Nanobody design against 2-oxo-4-hydroxy-4-carboxy-5-ureidoimidazoline decarboxylase

The target is 2-oxo-4-hydroxy-4-carboxy-5-ureidoimidazoline decarboxylase from Pseudomonadota.

Target sequence: MLNPQPSKCALPAFVQAYGSIYEHSPWVAEQLYPNLTAQHDQALVMASAMQAIVDHAGEALQLALLRAHPELVGKLELAELTRESQSEQTGAGLTECTPDEFAEFRELNERYNQRFGFPFIFAVGGFHRSDILASFRARVENDPATEFATALNQVHRIGRLRLNAMETSQ

Starting nanobody, numbered sequentially along the chain: EVQLQASGGGLVQPGGSLRLSCAASGITVSDVNMSWYRQAPGKQREVVATIFRTGYTSYQDSVEGRFTISRDMAKNTVYLQMNSLKPEDTAVYFCNALDIDWLVEQYWGQGTQVTVSS

Folding the sequences together gives this model.
Amino acid sequence: MLNPQPSKCALPAFVQAYGSIYEHSPWVAEQLYPNLTAQHDQALVMASAMQAIVDHAGEALQLALLRAHPELVGKLELAELTRESQSEQTGAGLTECTPDEFAEFRELNERYNQRFGFPFIFAVGGFHRSDILASFRARVENDPATEFATALNQVHRIGRLRLNAMETSQ
Amino acid sequence: EVQLQASGGGLVQPGGSLRLSCAASGITVSDVNMSWYRQAPGKQREVVATIFRTGYTSYQDSVEGRFTISRDMAKNTVYLQMNSLKPEDTAVYFCNALDIDWLVEQYWGQGTQVTVSS
């Protein structure tokens, strides 16, 4: 069961809790709110409903959503700046990038942005930085329509991971 | 390393009050969702109160109006003020942090016992 329960939220509360599931896109939660049922108290049902709203929102809103996502390279640069003061390791190993790996991420990021006009989006949970690099290398070569769909799928995966983490019956 | 240090439990009579504290290190309490959970003997762990990174607060129905979750950014600490305590509030209370950024990480503190008995 999601915390807070969607079916028991007033609109302002619902948007405050769930408005950031899709990055900087509270309109997803706002558009879902009138159709909430008790079944949406389950993360799987909620994730499917939010994905459907995004998939039917049209290309302009979908592109704005992609562009609102933070860049992976920006997160790596921030992690690099704080490395000396923190010894915490992540499952993806992103705080342990070698100078060569970091340089490759920056080069790929620049090419990706020039080619597609939105940041590289990857749901990093469960993947190592070598897997992320391999995906980046392959995806920078995609045609624009394929990469738009791929990036949107990654946004949906991030939303599912966020909602699953908000289930509290465990 | 992220660490959550829960404290403030104890024995209290019905109708009494306690304040639980959860001191965090390795994360900032305003960047994550902070929750108090409780577990009574033989029961599943259940969420009691949450303060979301937006500042929104949510409560279990049975504690709403009696319990208040808050945070102190300067001390990087989350509190649970528990008033009008009842025997059914007897449990081990746990602090939890949920970071829903791109890595989606969850952290647990050690429990603190709250016992409500005459």

Every structure and binding outcome here is a computed prediction, and none comes from measurement.

What happens when the nanobody's Ser35, in CDR1, changes to Ala? The modelled interaction gets weaker. Ser35 only grazes the target's Asn3, yet without its hydroxyl the nanobody cannot be placed reliably. So faint a contact does not explain the loss, and the starting design remains the template.

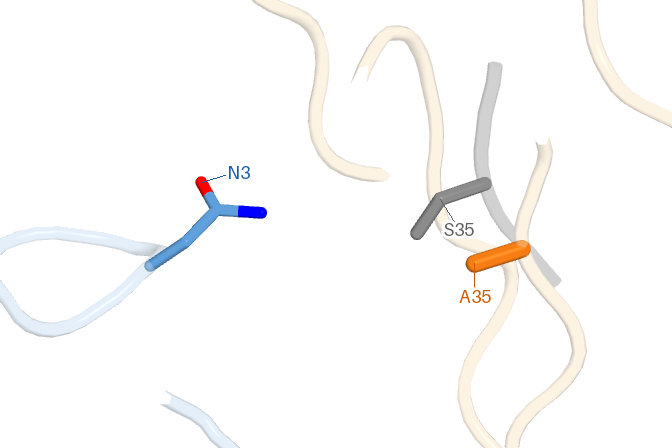
Ser35 to Ala near the target's Asn3, with the old side chain in gray, the new one in orange and target residues in blue. The close-ups each come from a single predicted structure, whose polar contacts are dashed; the text counts only contacts that most of the models share.

How does a design with Tyr56 to His and Ser58 to Gly in CDR2 fare? It is a far poorer predicted binder. Tyr56 rests against the target's Pro4, Ala13 and Gln16, while Ser58 brushes Asn3 and Pro4. The variant has no dependable pose. A smaller ring or a looser backbone could be responsible, but the two substitutions cannot be separated.

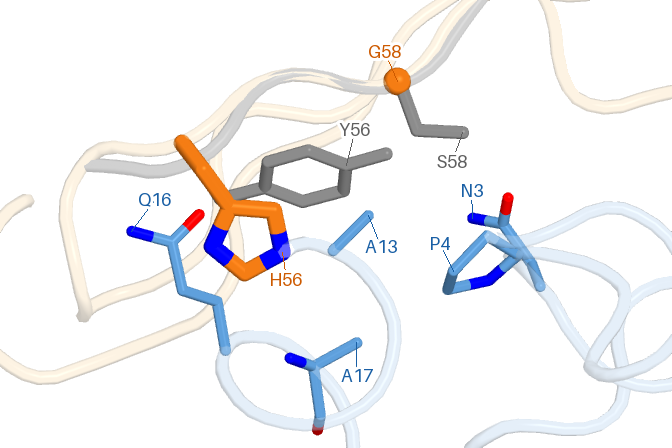
Tyr56 to His and Ser58 to Gly, laid onto the earlier pose beside the target's Asn3, Pro4, Ala13, Gln16 and Ala17.

What does Thr54 to His do in CDR2? Predicted binding stays about the same. Thr54 hardly reaches the target's Gln16, whereas His54 lies against it and makes a hydrogen bond involving the backbone. Added contact need not bring a net gain, and the template keeps Thr54.

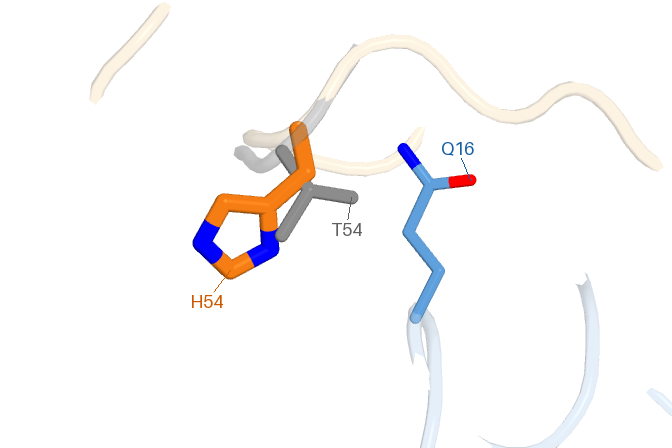
Thr54 to His beside the target's Gln16.

What about Tyr56 to Asp on its own? The modelled interface deteriorates sharply, leaving no reliable binding position. Aspartate is short and charged, so it probably cannot replace the broad ring that covers the target's Pro4 and the helical Ala13 and Gln16. Tyr56 stays.

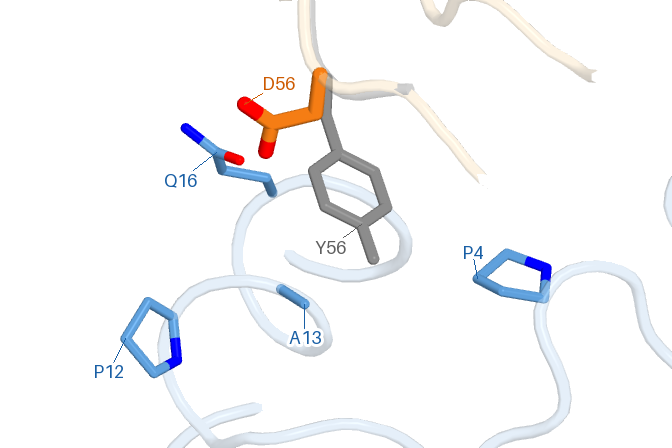
Tyr56 to Asp, laid onto the earlier pose with the target's Pro4, Pro12, Ala13 and Gln16.

How does the nanobody respond to Ile100 to Leu in CDR3? It is predicted to bind more tightly. Both residues make a backbone hydrogen bond with the target's Arg162, but leucine also nestles against Arg162 and Met166. It branches farther from the backbone than isoleucine, which may suit the surface of this helix better. The design with Leu100 becomes the template.

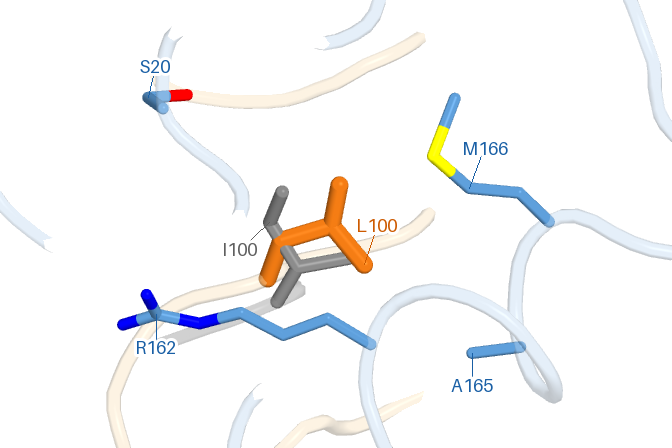
Ile100 to Leu among the target's Ser20, Arg162, Ala165 and Met166.

What follows from Leu100 to Met at the same position? The modelled interaction weakens. Methionine keeps both the hydrogen bond and the packing, but the target's Met166 loses contact with the nanobody's Leu98 and meets its Phe52 instead. The longer, more flexible side chain may disturb the fit of its neighbours, so Leu100 is retained.

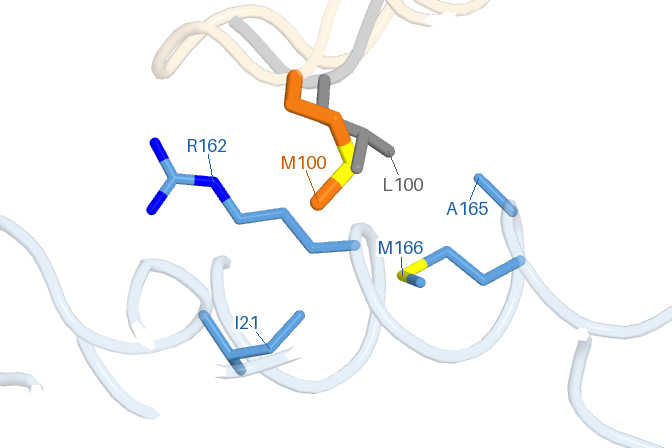
Leu100 to Met with the target's Ile21, Arg162, Ala165 and Met166.

What is the effect of Ser58 to Asn in CDR2? The modelled interface improves. Serine only skims the target's Asn3 and Pro4, whereas asparagine forms a hydrogen bond with Asn3 and sits against Pro4. The nanobody's Tyr56 also gains contact with the target's Ala17. An amide with a little more reach seems to suit this N-terminal loop, and Asn58 joins Leu100 in the template.

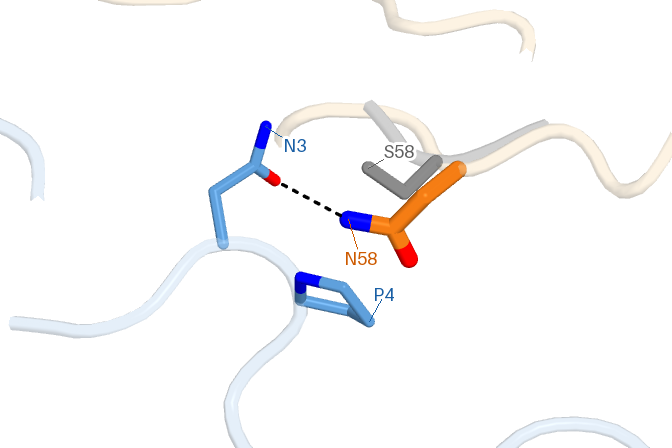
Ser58 to Asn beside the target's Asn3 and Pro4.

What comes of combining Arg53 to Ser in CDR2 with Asp101 to Gly in CDR3? Predicted binding is essentially unchanged. Ser53 gives up arginine's hydrogen bond to the target's Ser20, and the nanobody's Tyr56 loses contact with Ala17. Asp101, which pairs with the target's Lys75 in the starting design, lies near the like-charged Glu23 in this template. Glycine removes that charge and just grazes Arg162. Losses and relief from repulsion may cancel, and the template stands.

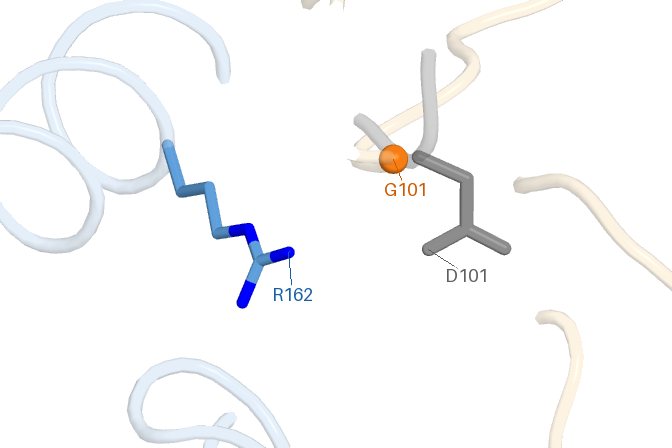
Asp101 to Gly near the target's Arg162.

How does Asp101 to Glu compare with the template? This design is a poorer predicted binder. Where aspartate sits close to the target's Glu23, the longer glutamate forms a salt bridge with Lys75. That looks favorable, so the contacts do not account for the result, and Asp101 stays.

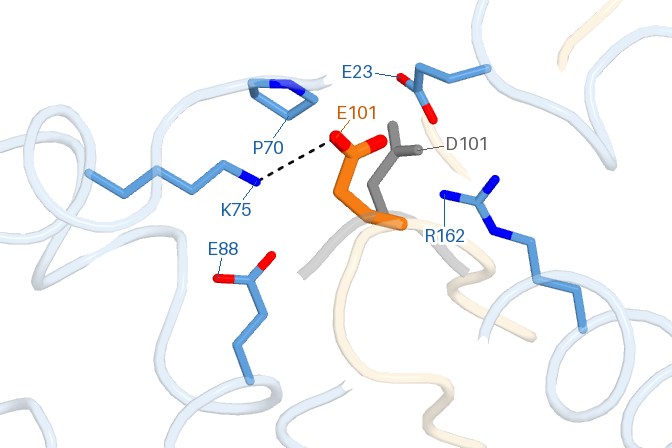
Asp101 to Glu with the target's Glu23, Pro70, Lys75, Glu88 and Arg162.

What happens with Asp99 to Gly and Glu105 to Thr, both in CDR3? The modelled interaction gets much weaker, and the pose becomes uncertain. Neither original residue has a lasting contact with the target, so any explanation is indirect. Glycine might loosen the loop next to the nanobody's Leu98 and Leu100, although this pair does not isolate its effect.

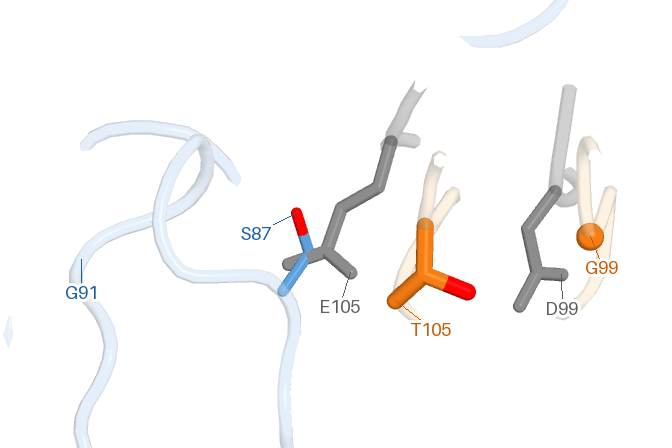
Glu105 to Thr and Asp99 to Gly, with the target's Ser87 and Gly91.

How do Phe52 to Tyr in CDR2 and Leu100 to Tyr in CDR3 work together? The design is predicted to bind far more weakly and has no trustworthy placement. In the template, Phe52 lies against the target's Pro4 and Ala17, and Leu100 against Arg162 and Met166. An added hydroxyl at the first site or a bulky ring at the second could spoil a close fit. Neither is kept.

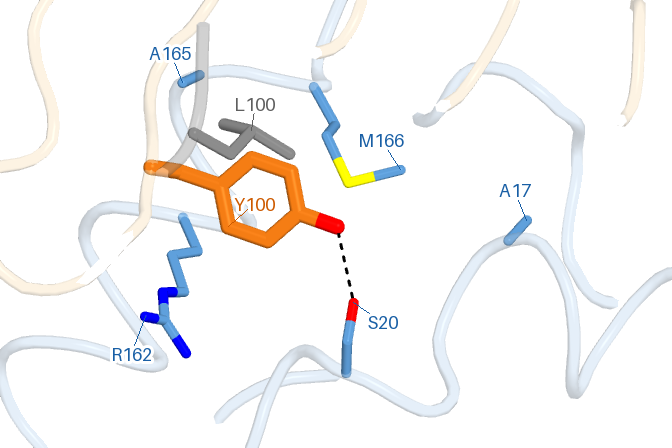
Leu100 to Tyr among the target's Ala17, Ser20, Arg162, Ala165 and Met166.

What results from Thr54 to Tyr in CDR2 with Trp102 to Asp in CDR3? The modelled interface deteriorates severely, and no clear pose emerges. In this template Thr54 touches the target's Gln16 and hydrogen-bonds to its backbone, while Trp102 leans on Lys75 and Leu94. Trading a large aromatic surface for a small charge is a plausible cause, but Tyr54 may contribute too.

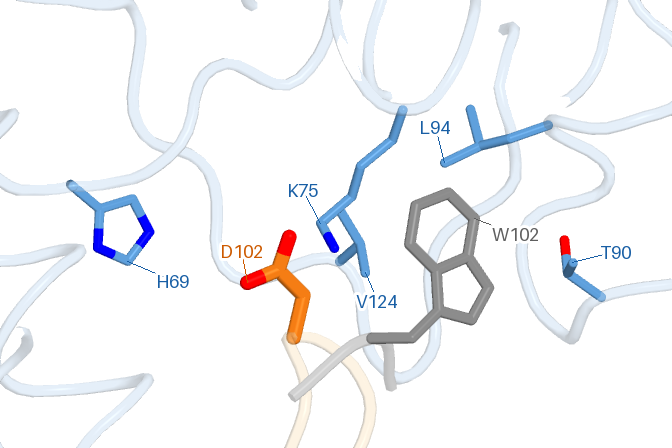
Trp102 to Asp, laid onto the earlier pose with the target's His69, Lys75, Thr90, Leu94 and Val124.

What does Leu98 to Ala do in CDR3? It makes a much poorer predicted binder. Leucine covers the target's Ala165 and Met166, while alanine keeps no consistent contact. The nanobody's Phe52 picks up Met166, evidently without making up the loss. This single substitution suggests that the helix needs a hydrophobic side chain long enough to reach it, and Leu98 remains.

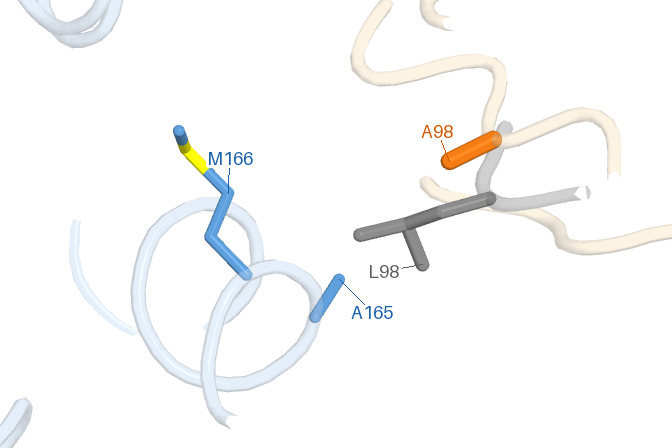
Leu98 to Ala opposite the target's Ala165 and Met166.

How does the design fare with Asn58 to Ile in CDR2 and Leu103 to Phe in CDR3? Predicted binding is far weaker. Phe103 adds the target's Lys75 and Leu94 to leucine's contact with Val124. Ile58 touches Asn3 and Pro4 but cannot make asparagine's hydrogen bond. Asn3 also loses its hydrogen bond with the nanobody's Thr50 and its contact with Val47, and Tyr56 parts from the target's Ala17. The disruption around Asn3 may outweigh the added packing, though neither substitution is tested alone.

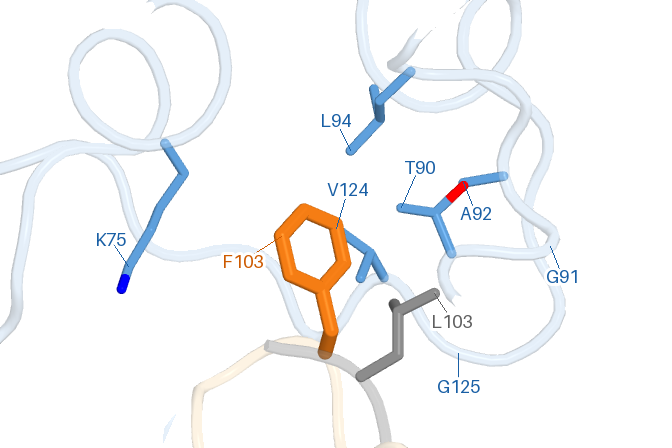
Leu103 to Phe with the target's Lys75, Thr90, Gly91, Ala92, Leu94, Val124 and Gly125.

What about Leu98 to Ile together with Leu100 to Val in CDR3? The modelled interaction weakens greatly, with no settled pose. The two leucines together cover the target's Arg162, Ala165 and Met166. Both replacements are hydrophobic but branch right beside the backbone, so shape may be the problem. That fits the earlier preference for leucine over isoleucine at position 100, without showing which substitution matters more.

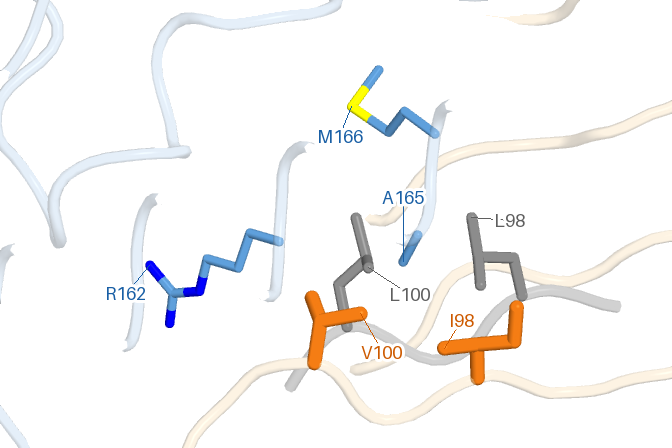
Leu100 to Val and Leu98 to Ile facing the target's Arg162, Ala165 and Met166.

What happens when Arg53 to Ser in CDR2 is paired with Glu105 to Thr in CDR3? The design is a better predicted binder and becomes the template. Arg53's hydrogen bond to the target's Ser20 disappears, and neither Ser53 nor Thr105 holds a steady contact, nor did Glu105. The framework's Arg45 gains a backbone hydrogen bond with the target's Ser169. A small shift in the pose may help, but the local contacts do not explain the gain, and the credit belongs to the pair.

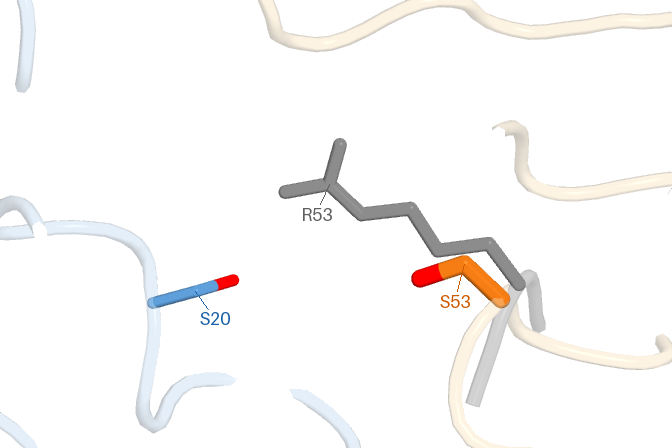
Arg53 to Ser near the target's Ser20.

What is the effect of Leu100 to Asp in CDR3? The modelled interface deteriorates markedly, and the nanobody's position becomes uncertain. The target's Arg162 might seem to invite a negative charge, but leucine serves here through a backbone hydrogen bond and nonpolar contact with Arg162 and Met166. Aspartate probably cannot supply that packing and is costly to bury.

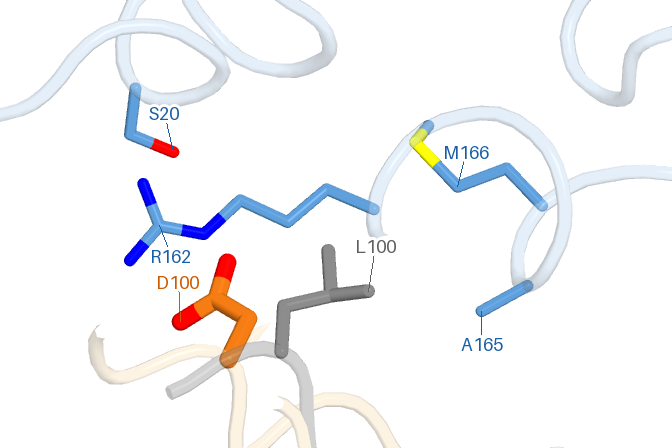
Leu100 to Asp among the target's Ser20, Arg162, Ala165 and Met166.

How does the nanobody respond to Tyr56 to Lys in CDR2 with Leu103 to Gly in CDR3? It is predicted to bind much more weakly, without a credible pose. In the template, Tyr56 covers the target's Ala13 and Gln16, and Leu103 meets Thr90 and Val124. Lysine lacks the flat ring and glycine has no side chain, so either loss could matter. The template is unchanged.

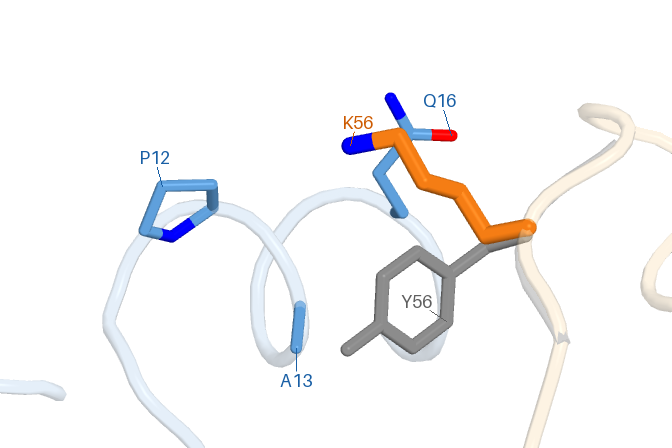
Tyr56 to Lys, laid onto the earlier pose with the target's Pro12, Ala13 and Gln16.

The best design overall carries Arg53 to Ser, Ser58 to Asn, Ile100 to Leu and Glu105 to Thr. It is a far better predicted binder than the starting nanobody, and its interface is modelled with confidence.

Final nanobody sequence: EVQLQASGGGLVQPGGSLRLSCAASGITVSDVNMSWYRQAPGKQREVVATIFSTGYTNYQDSVEGRFTISRDMAKNTVYLQMNSLKPEDTAVYFCNALDLDWLVTQYWGQGTQVTVSS

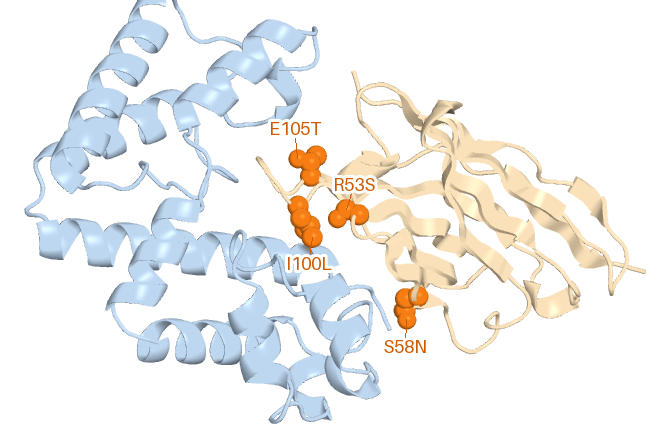
The final complex, with the target in pale blue, the binder in pale orange and side chains that differ from the start as orange spheres.

The predictions favor leucine at nanobody positions 98 and 100, against the target helix bearing Arg162, Ala165 and Met166. Farther along CDR3, Trp102 meets the target's Leu72, Lys75 and Leu94, Leu103 meets Thr90 and Val124, and Val104 meets Leu161 and Arg162. Hydrophobic side chains appear to suit these three positions, though none is changed alone. Asp101 pairs with the target's Lys75 in the final model.

In CDR2, the predictions favor an amide at position 58, which joins Thr50 in hydrogen bonding to the target's Asn3. They also favor keeping Tyr56 against the target's Ala13 and Gln16, with Phe52 against Pro4 and Ala17. Thr54 hydrogen-bonds to the backbone of the target's Gln16, while the framework's Tyr37, Val47 and Arg45 engage its Thr168 and Ser169. Ser53 and Thr105 are supported only as a pair.

The models argue against shrinking Leu98, putting aspartate at 56 or 100, lengthening Leu100 to methionine or Asp101 to glutamate, and removing the hydroxyl of Ser35. Overall they favor well-shaped nonpolar packing and hydrogen bonds to the target's Asn3, while an extra contact or salt bridge is no guarantee of tighter predicted binding.